The binder covers a patch of ribokinase made of strands and their adjoining loops, where nonpolar and polar side chains lie side by side.

Target sequence: MWVYHSSIGPLYIVPTGDGLFGFLYNGIIWEACPTPQIEADNVYCRATGCPDASNLEELPHDLSEWTYISK

The binder is a nanobody, starting from: QWQLVESGGGLVQAGGSLRLSCTASGFTYDPLLMGWYRQTAGNEREWVAFISSDGDTDYADSVKGRFTISRDNAKNTVYLQMNSLKPEDTAVYYCATDTWDDDSGLPGKFYWGQGTPVTVSS

Structure prediction before any mutation:
């Protein structure tokens, strides 16, 4: 899974167990995409449906700016 | 009920050092990430540092080279060693951790402590 440390806490991209990758914030999966790269693009574009993440001024541009964790 | 208890804050002169501690108690889950945020009046919280359960660390650019995060898993305690302190480091420092959601096998809710104030005088 991937993490980004924001002013509102950690943002996650996680495998959802159906071959998709979801955006997780504060214990809630807001959406899922076919690849983690697409999910990262949606986060940057404020397109996840998460109002808290959409209000952030600073978001990572793509998955390469996230930190991979193997948990 | 689980708690995060911060300690070690206080008043220090610029160029000085402080060591913050955060002890987690009453946990029913293993923390995934532990770390610190800080907040000044009228501003959003700023991420400072995190340490993973595997011991991997990351720091905000504003504190790299001055702050060091470490973790004692036997005591469920995370430390922030703050050196070369500047007046700009004046803030309330919050300990923070993820919970692990046993049902999903993913991070659950994210929790903050009550904060410990740090004042760096010029």
């Amino acid at each position: 899974m991937w993490v980004y440390h924001s002013s509102i806490g950690p943002l996650y991209i996680v495998p959802t167990g159906d071959g998709l990758f979801g955006f997780l914030y504060n214990g809630i999966i807001w959406e899922a995409c076919p690849t983690p790269q697409i999910e990262a693009d949606n986060v940057y574009c404020r397109a996840t449906g998460c109002p808290d993440a959409s209000n952030l001024e600073e978001l990572p541009h793509d998955l390469s700016e996230w930190t991979y964790i193997s948990k | 009920q689980w708690q995060l208890v911060e300690s070690g804050g206080g008043l220090v002169q610029a160029g000085g050092s402080l060591r913050l501690s955060c002890t987690a108690s009453g946990f029913t889950y293993d923390p995934l990430l532990m770390g610190w945020y800080r907040q000044t009046a009228g501003n959003e919280r700023e991420w400072v540092a995190f340490i993973s359960s595997d011991g991997d660390t990351d720091y905000a650019d504003s504190v790299k080279g001055r702050f060091t995060i470490s973790r004692d898993n036997a005591k469920n305690t995370v430390y922030l060693q703050m050196n070369s302190l500047k007046p700009e480091d004046t803030a309330v420092y919050y300990c923070a951790t993820d919970t692990w959601d046993d049902d999903s096998g993913l991070p659950g809710k994210f929790y903050w402590g009550q904060g410990t104030p740090v004042t760096v005088s010029s």

Both chains are numbered sequentially, without antibody conventions. All structures and outcomes here are computed predictions, not measurements. Each candidate mutates the best binder so far, called the reference.

Q: Does lysine 109 to histidine, at a position grazing target Asn26 and Gly27, undermine what the reference does well?

A: No, it is predicted to keep pace, and the reference stays. Histidine hydrogen-bonds to Asn26, apparently adding little.

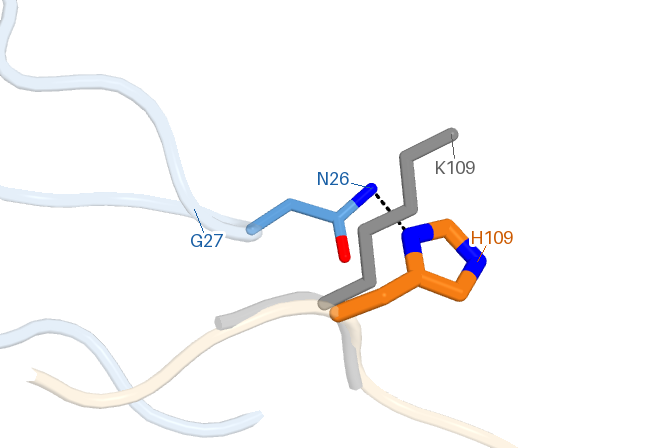
Lysine 109 (old, gray) to histidine (new, orange), beside target Asn26 and Gly27 (blue). Dashes in these pictures mark polar contacts in a single prediction; the text goes by what most predictions agree on, which may be fewer bonds.

Q: Binder Asp54 grazes target Ser70, and binder Leu106 rests on target Val14, Leu24 and Ile29. Could aspartate 54 to glutamate with leucine 106 to phenylalanine weaken the interaction?

A: Unlikely; it is predicted to strengthen, and this becomes the reference. Glu54 still only grazes, while Phe106 adds target Thr16, suggesting that the ring covers this nonpolar patch more fully.

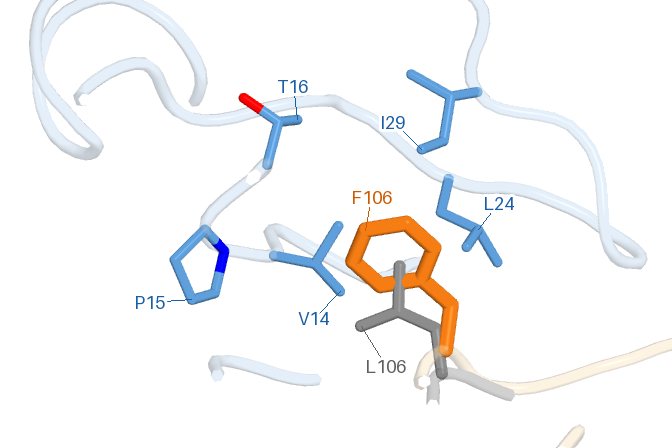
Leucine 106 to phenylalanine, beside target Val14, Thr16, Leu24 and Ile29.

Q: Binder Pro107 lies against target Met1, Tyr12 and Leu24, next to that patch. With glutamate 54 to methionine, phenylalanine 106 to valine and proline 107 to leucine, would the binder lose grip?

A: Yes, its predicted grip loosens. Met54 still grazes Ser70, but Val106 leaves the patch and Leu107 loses Met1, so reduced packing is the likely cause.

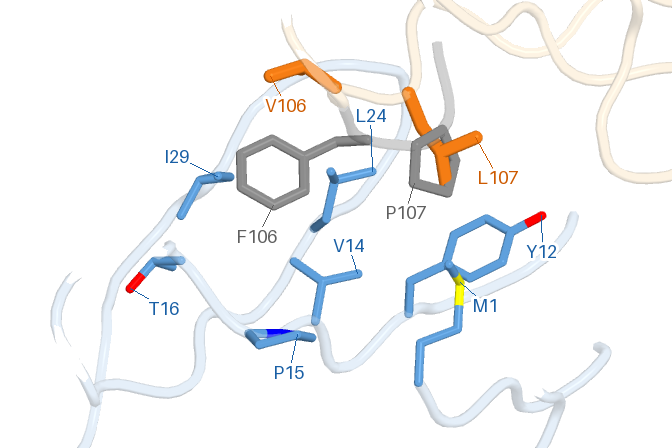
Phenylalanine 106 to valine and proline 107 to leucine, beside target Met1, Tyr12, Val14 and Leu24.

Q: Binder Leu32 touches target Met1 and Lys71. Does leucine 32 to arginine undermine the reference?

A: Yes, in the model it does. Arginine finds no stable contact, perhaps because its positive charge is unwelcome near Lys71.

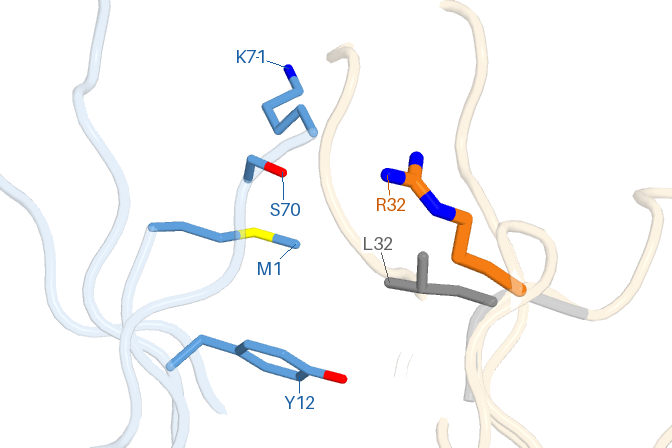
Leucine 32 to arginine, beside target Met1, Tyr12 and Lys71.

Q: Binder Asp98 hydrogen-bonds to target Tyr12, and binder Lys109 rests on target Asn26. Could aspartate 98 to tryptophan with lysine 109 to asparagine weaken the interaction?

A: Yes, predicted binding is far weaker, and the binder cannot be placed reliably. Replacing a hydrogen-bond acceptor with a bulky ring may be responsible, though the mutations are not separated.

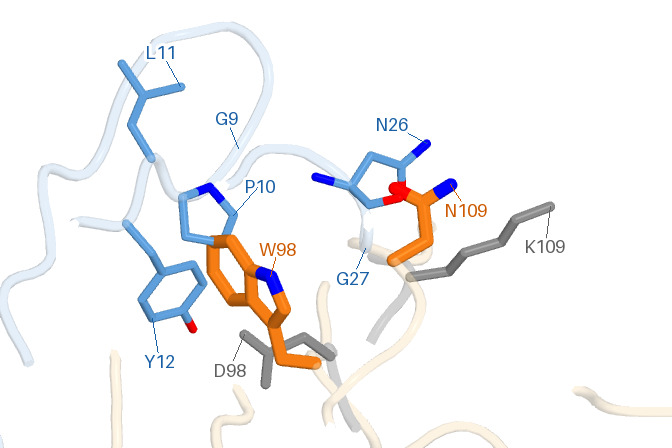
Aspartate 98 to tryptophan and lysine 109 to asparagine, overlaid on the reference pose near target Tyr12 and Asn26.

Q: Binder Leu32 and Trp100 both touch target Met1 and Lys71. With leucine 32 to isoleucine, tryptophan 100 to phenylalanine and, beside target Asn26, lysine 109 to glycine, would the grip loosen?

A: Yes, it is expected to. Ile32 only grazes Met1, Phe100 keeps just Lys71, and Gly109 loses contact. Backbone hydrogen bonds to target Asn26 and Gly27 also vanish, possibly because glycine makes the CDR3 loop more flexible.

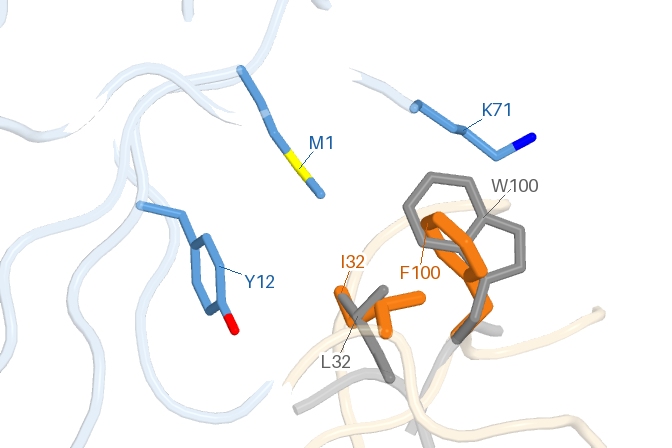
Leucine 32 to isoleucine and tryptophan 100 to phenylalanine, beside target Met1, Tyr12 and Lys71.

Q: Does aspartate 58 to arginine, at a position brushing target Thr67, undermine the reference?

A: Yes, the prediction is worse. Arginine brushes Thr67 just as lightly, so the contacts do not explain the loss.

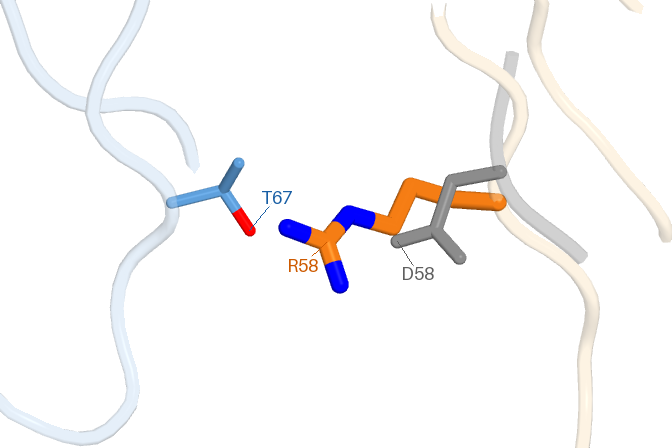
Aspartate 58 to arginine, beside target Thr67.

Q: Binder Pro31 and Asp102 lack lasting target contacts, while Lys109 leans on target Asn26. Could proline 31 to leucine, aspartate 102 to leucine and lysine 109 to glutamate weaken the interaction?

A: Unlikely; the model has it strengthening, and all three enter the reference. Neither leucine engages the target, Glu109 skims target Asn26 and Gly27, and binder Leu32 regains target Tyr12. These contacts offer no clear cause.

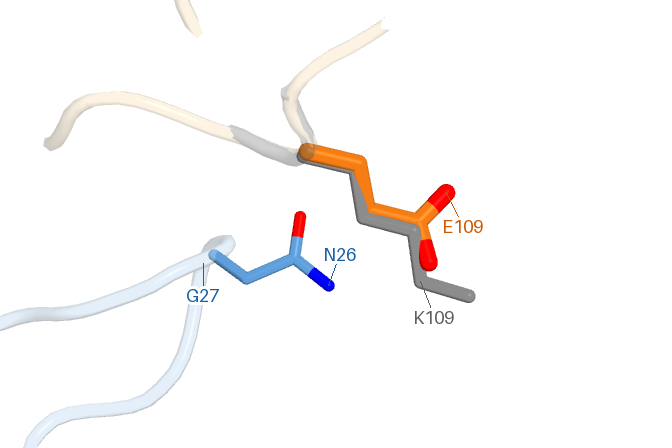
Lysine 109 to glutamate, beside target Asn26 and Gly27.

Q: Binder Leu33 touches target Tyr12, and binder Pro107 touches target Met1, Tyr12 and Leu24. Would a candidate with leucine 33 to tyrosine and proline 107 to glutamate lose grip?

A: Yes, its predicted grip loosens greatly. Tyr33 shifts to target Pro10 and His5, hydrogen-bonding to the latter, but Glu107 loses contact and the backbone bond to target Gly27 disappears. A charge probably suits proline's nonpolar seat poorly.

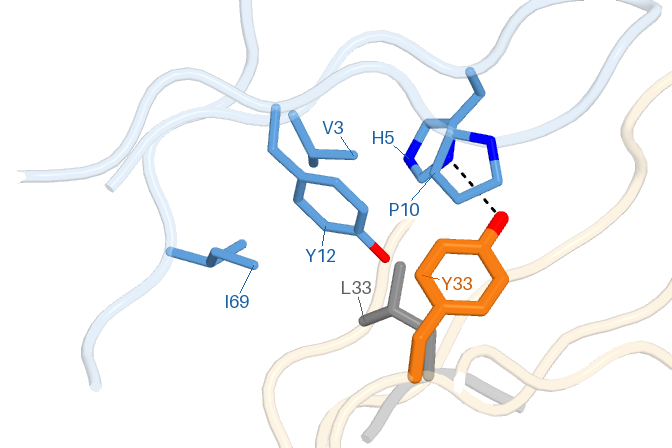
Leucine 33 to tyrosine, beside target His5, Pro10 and Tyr12.

Q: Binder Leu32 and Trp100 share target Met1 and Lys71, and Phe106 covers the patch around target Val14. Do leucine 32 to isoleucine, tryptophan 100 to tyrosine and phenylalanine 106 to serine undermine the reference?

A: Yes, severely, by prediction. Ile32 keeps only Met1, Tyr100 disengages, and Ser106 merely skims target Val14 and Leu24. Nonpolar packing thins at two sites, which probably explains the drop.

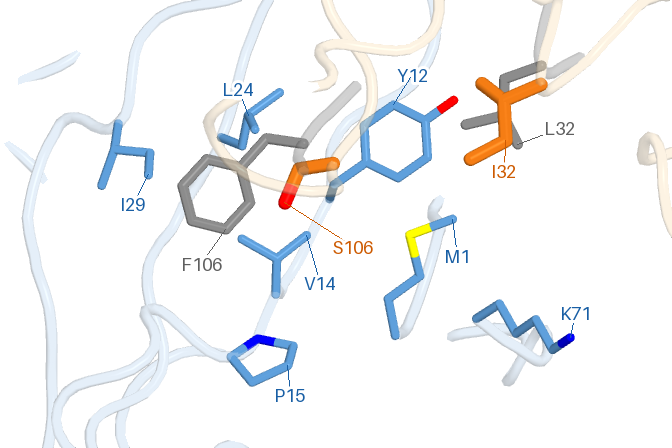
Phenylalanine 106 to serine and leucine 32 to isoleucine, beside target Met1, Val14, Leu24 and Lys71.

Q: Binder Phe110 lies over target Gly9 and Pro10, its backbone bonded to target Asn26. Could phenylalanine 110 to methionine weaken the interaction?

A: Unlikely; predicted binding stays similar, and the reference is unchanged. Methionine keeps Pro10 and the hydrogen bond, while binder Trp112 picks up target Ile8 and Gly9, perhaps compensating for the ring.

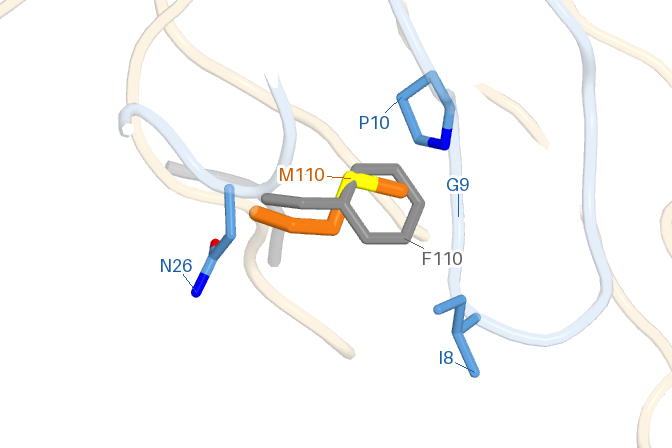
Phenylalanine 110 to methionine, beside target Gly9, Pro10 and Asn26.

Q: Binder Leu32 meets target Met1, Tyr12 and Lys71, and binder Phe50 meets target His5 and Ile69. With leucine 32 to glutamate and phenylalanine 50 to leucine, would the binder lose grip?

A: Yes, the modelled grip is far looser. Glu32 trades its packing for a salt bridge to Lys71, and Leu50 loses Ile69. The charge pair apparently cannot repay the lost nonpolar contact.

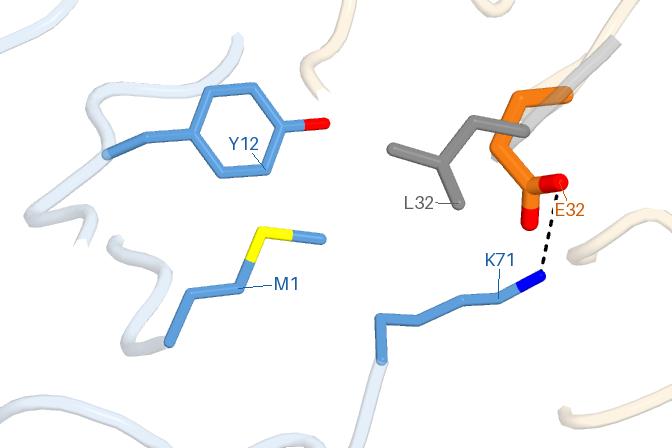
Leucine 32 to glutamate, beside target Met1, Tyr12 and Lys71.

Q: Does aspartate 98 to glycine, at the position hydrogen-bonded to target Tyr12, undermine the reference?

A: Yes, the prediction is far worse and yields no trustworthy placement. This lone mutation shows that Asp98 matters, probably through that bond, although glycine may also unsettle the loop.

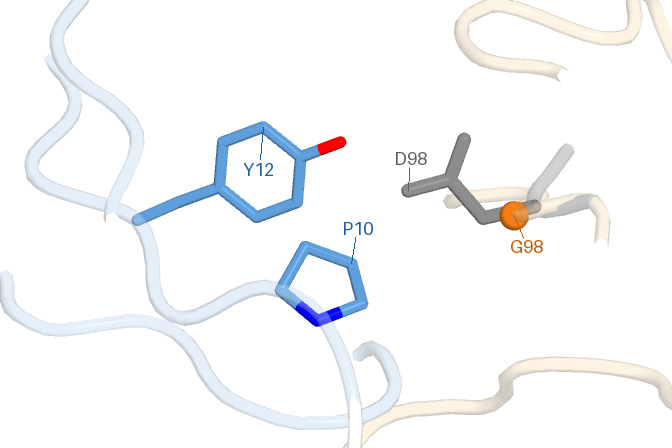
Aspartate 98 to glycine, overlaid on the reference pose near target Pro10 and Tyr12.

Q: Binder Asp58 now hydrogen-bonds to target Thr67, Phe106 covers its patch, and Gly108 pairs backbones with target Gly27. Could aspartate 58 to glutamate, phenylalanine 106 to tryptophan and glycine 108 to leucine weaken the interaction?

A: Yes, it is predicted to weaken sharply. All three keep their partners, and Glu58 adds a bond to target His5. However, binder Leu32 loses target Lys71 and binder Leu33 loses target Tyr12. Added bulk may shift the binder, but the contacts explain little of so large a drop.

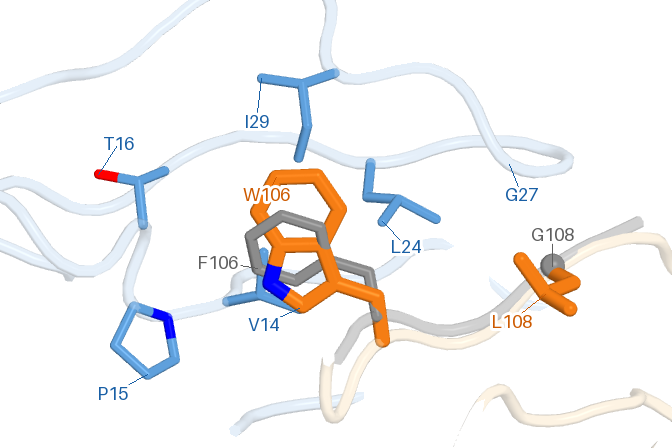
Phenylalanine 106 to tryptophan and glycine 108 to leucine, beside target Val14, Leu24, Gly27 and Ile29.

Q: Binder Leu32 sits among target Met1, Tyr12 and Lys71. If leucine 32 to phenylalanine were made, would the binder lose grip?

A: No, its predicted grip tightens, making this the reference. Phe32 keeps all three partners and reaches target Ile69, so the larger nonpolar ring probably fills the site better.

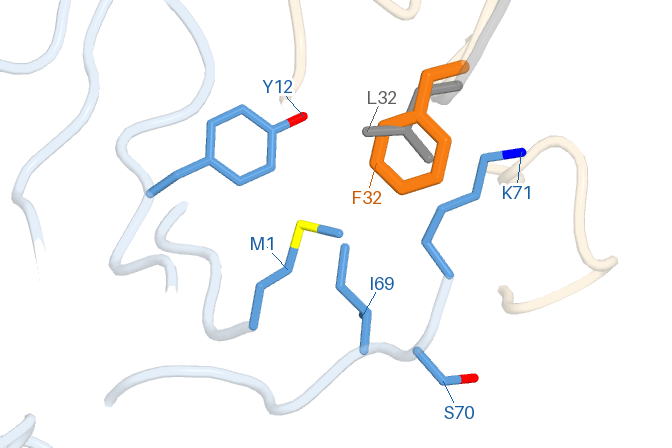
Leucine 32 to phenylalanine, beside target Met1, Tyr12, Ile69 and Lys71.

Q: Binder Leu33 touches target Pro10 and Tyr12, and Gly108 bonds to the backbone of target Gly27. Do leucine 33 to isoleucine and glycine 108 to threonine undermine the reference?

A: No, they are predicted to build on it, and both are kept. Ile33 retains Tyr12 and Thr108 retains the backbone bond. Binder Glu54, Glu109 and Trp112 gain contact with target Ser70, Asn26 and Gly9, respectively, suggesting a subtle resettling that neither mutation can claim alone.

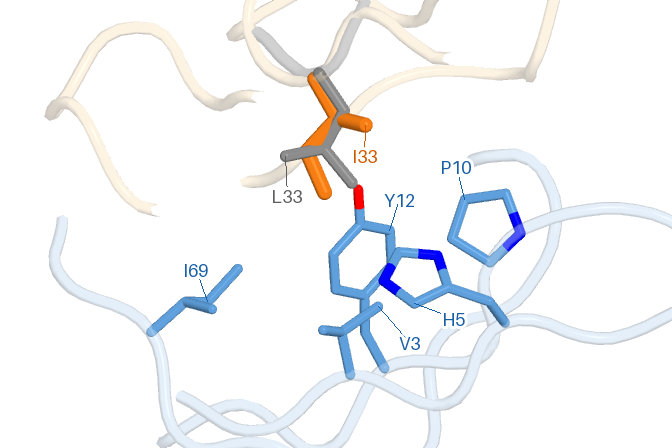
Leucine 33 to isoleucine, beside target Pro10 and Tyr12.

This last candidate is the best overall, predicted to bind far better than the start: QWQLVESGGGLVQAGGSLRLSCTASGFTYDLFIMGWYRQTAGNEREWVAFISSEGDTDYADSVKGRFTISRDNAKNTVYLQMNSLKPEDTAVYYCATDTWDLDSGFPTEFYWGQGTPVTVSS

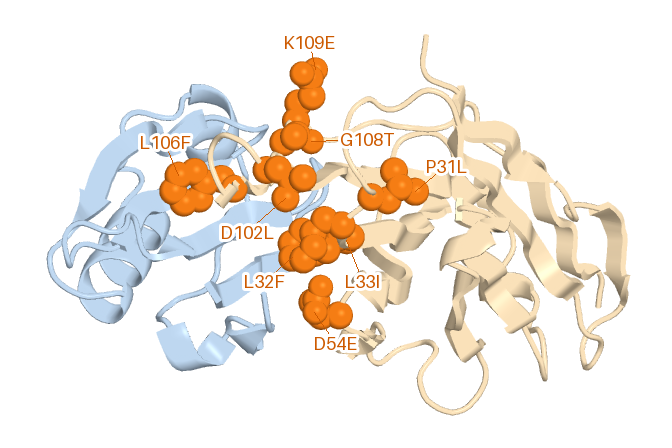
The final complex, with the target pale blue, the binder pale orange and side chains that differ from the start as orange spheres.

The predictions favor broad nonpolar packing around a few hydrogen bonds. Binder position 32 does best with phenylalanine, spanning target Met1, Tyr12, Ile69 and Lys71, and position 98 with aspartate bonded to target Tyr12. Single mutations support both choices.

Combined mutations suggest keeping binder Phe106 on target Val14, Leu24 and Ile29, Pro107 on target Met1, Tyr12 and Leu24, Trp100 on target Met1 and Lys71, and Phe50 on target His5 and Ile69, with an aliphatic residue at 33. Binder positions 108 and 110 hold target Gly27 and Asn26 through their backbones and, like 109, accept some side-chain variation.

The predictions disfavor charge at binder positions 32 or 107, arginine at 58, loss of Asp98, smaller side chains at 50, 100 or 106, and enlarging 58, 106 and 108 together. A new hydrogen bond or salt bridge is not expected to rescue a design that gives up its packing.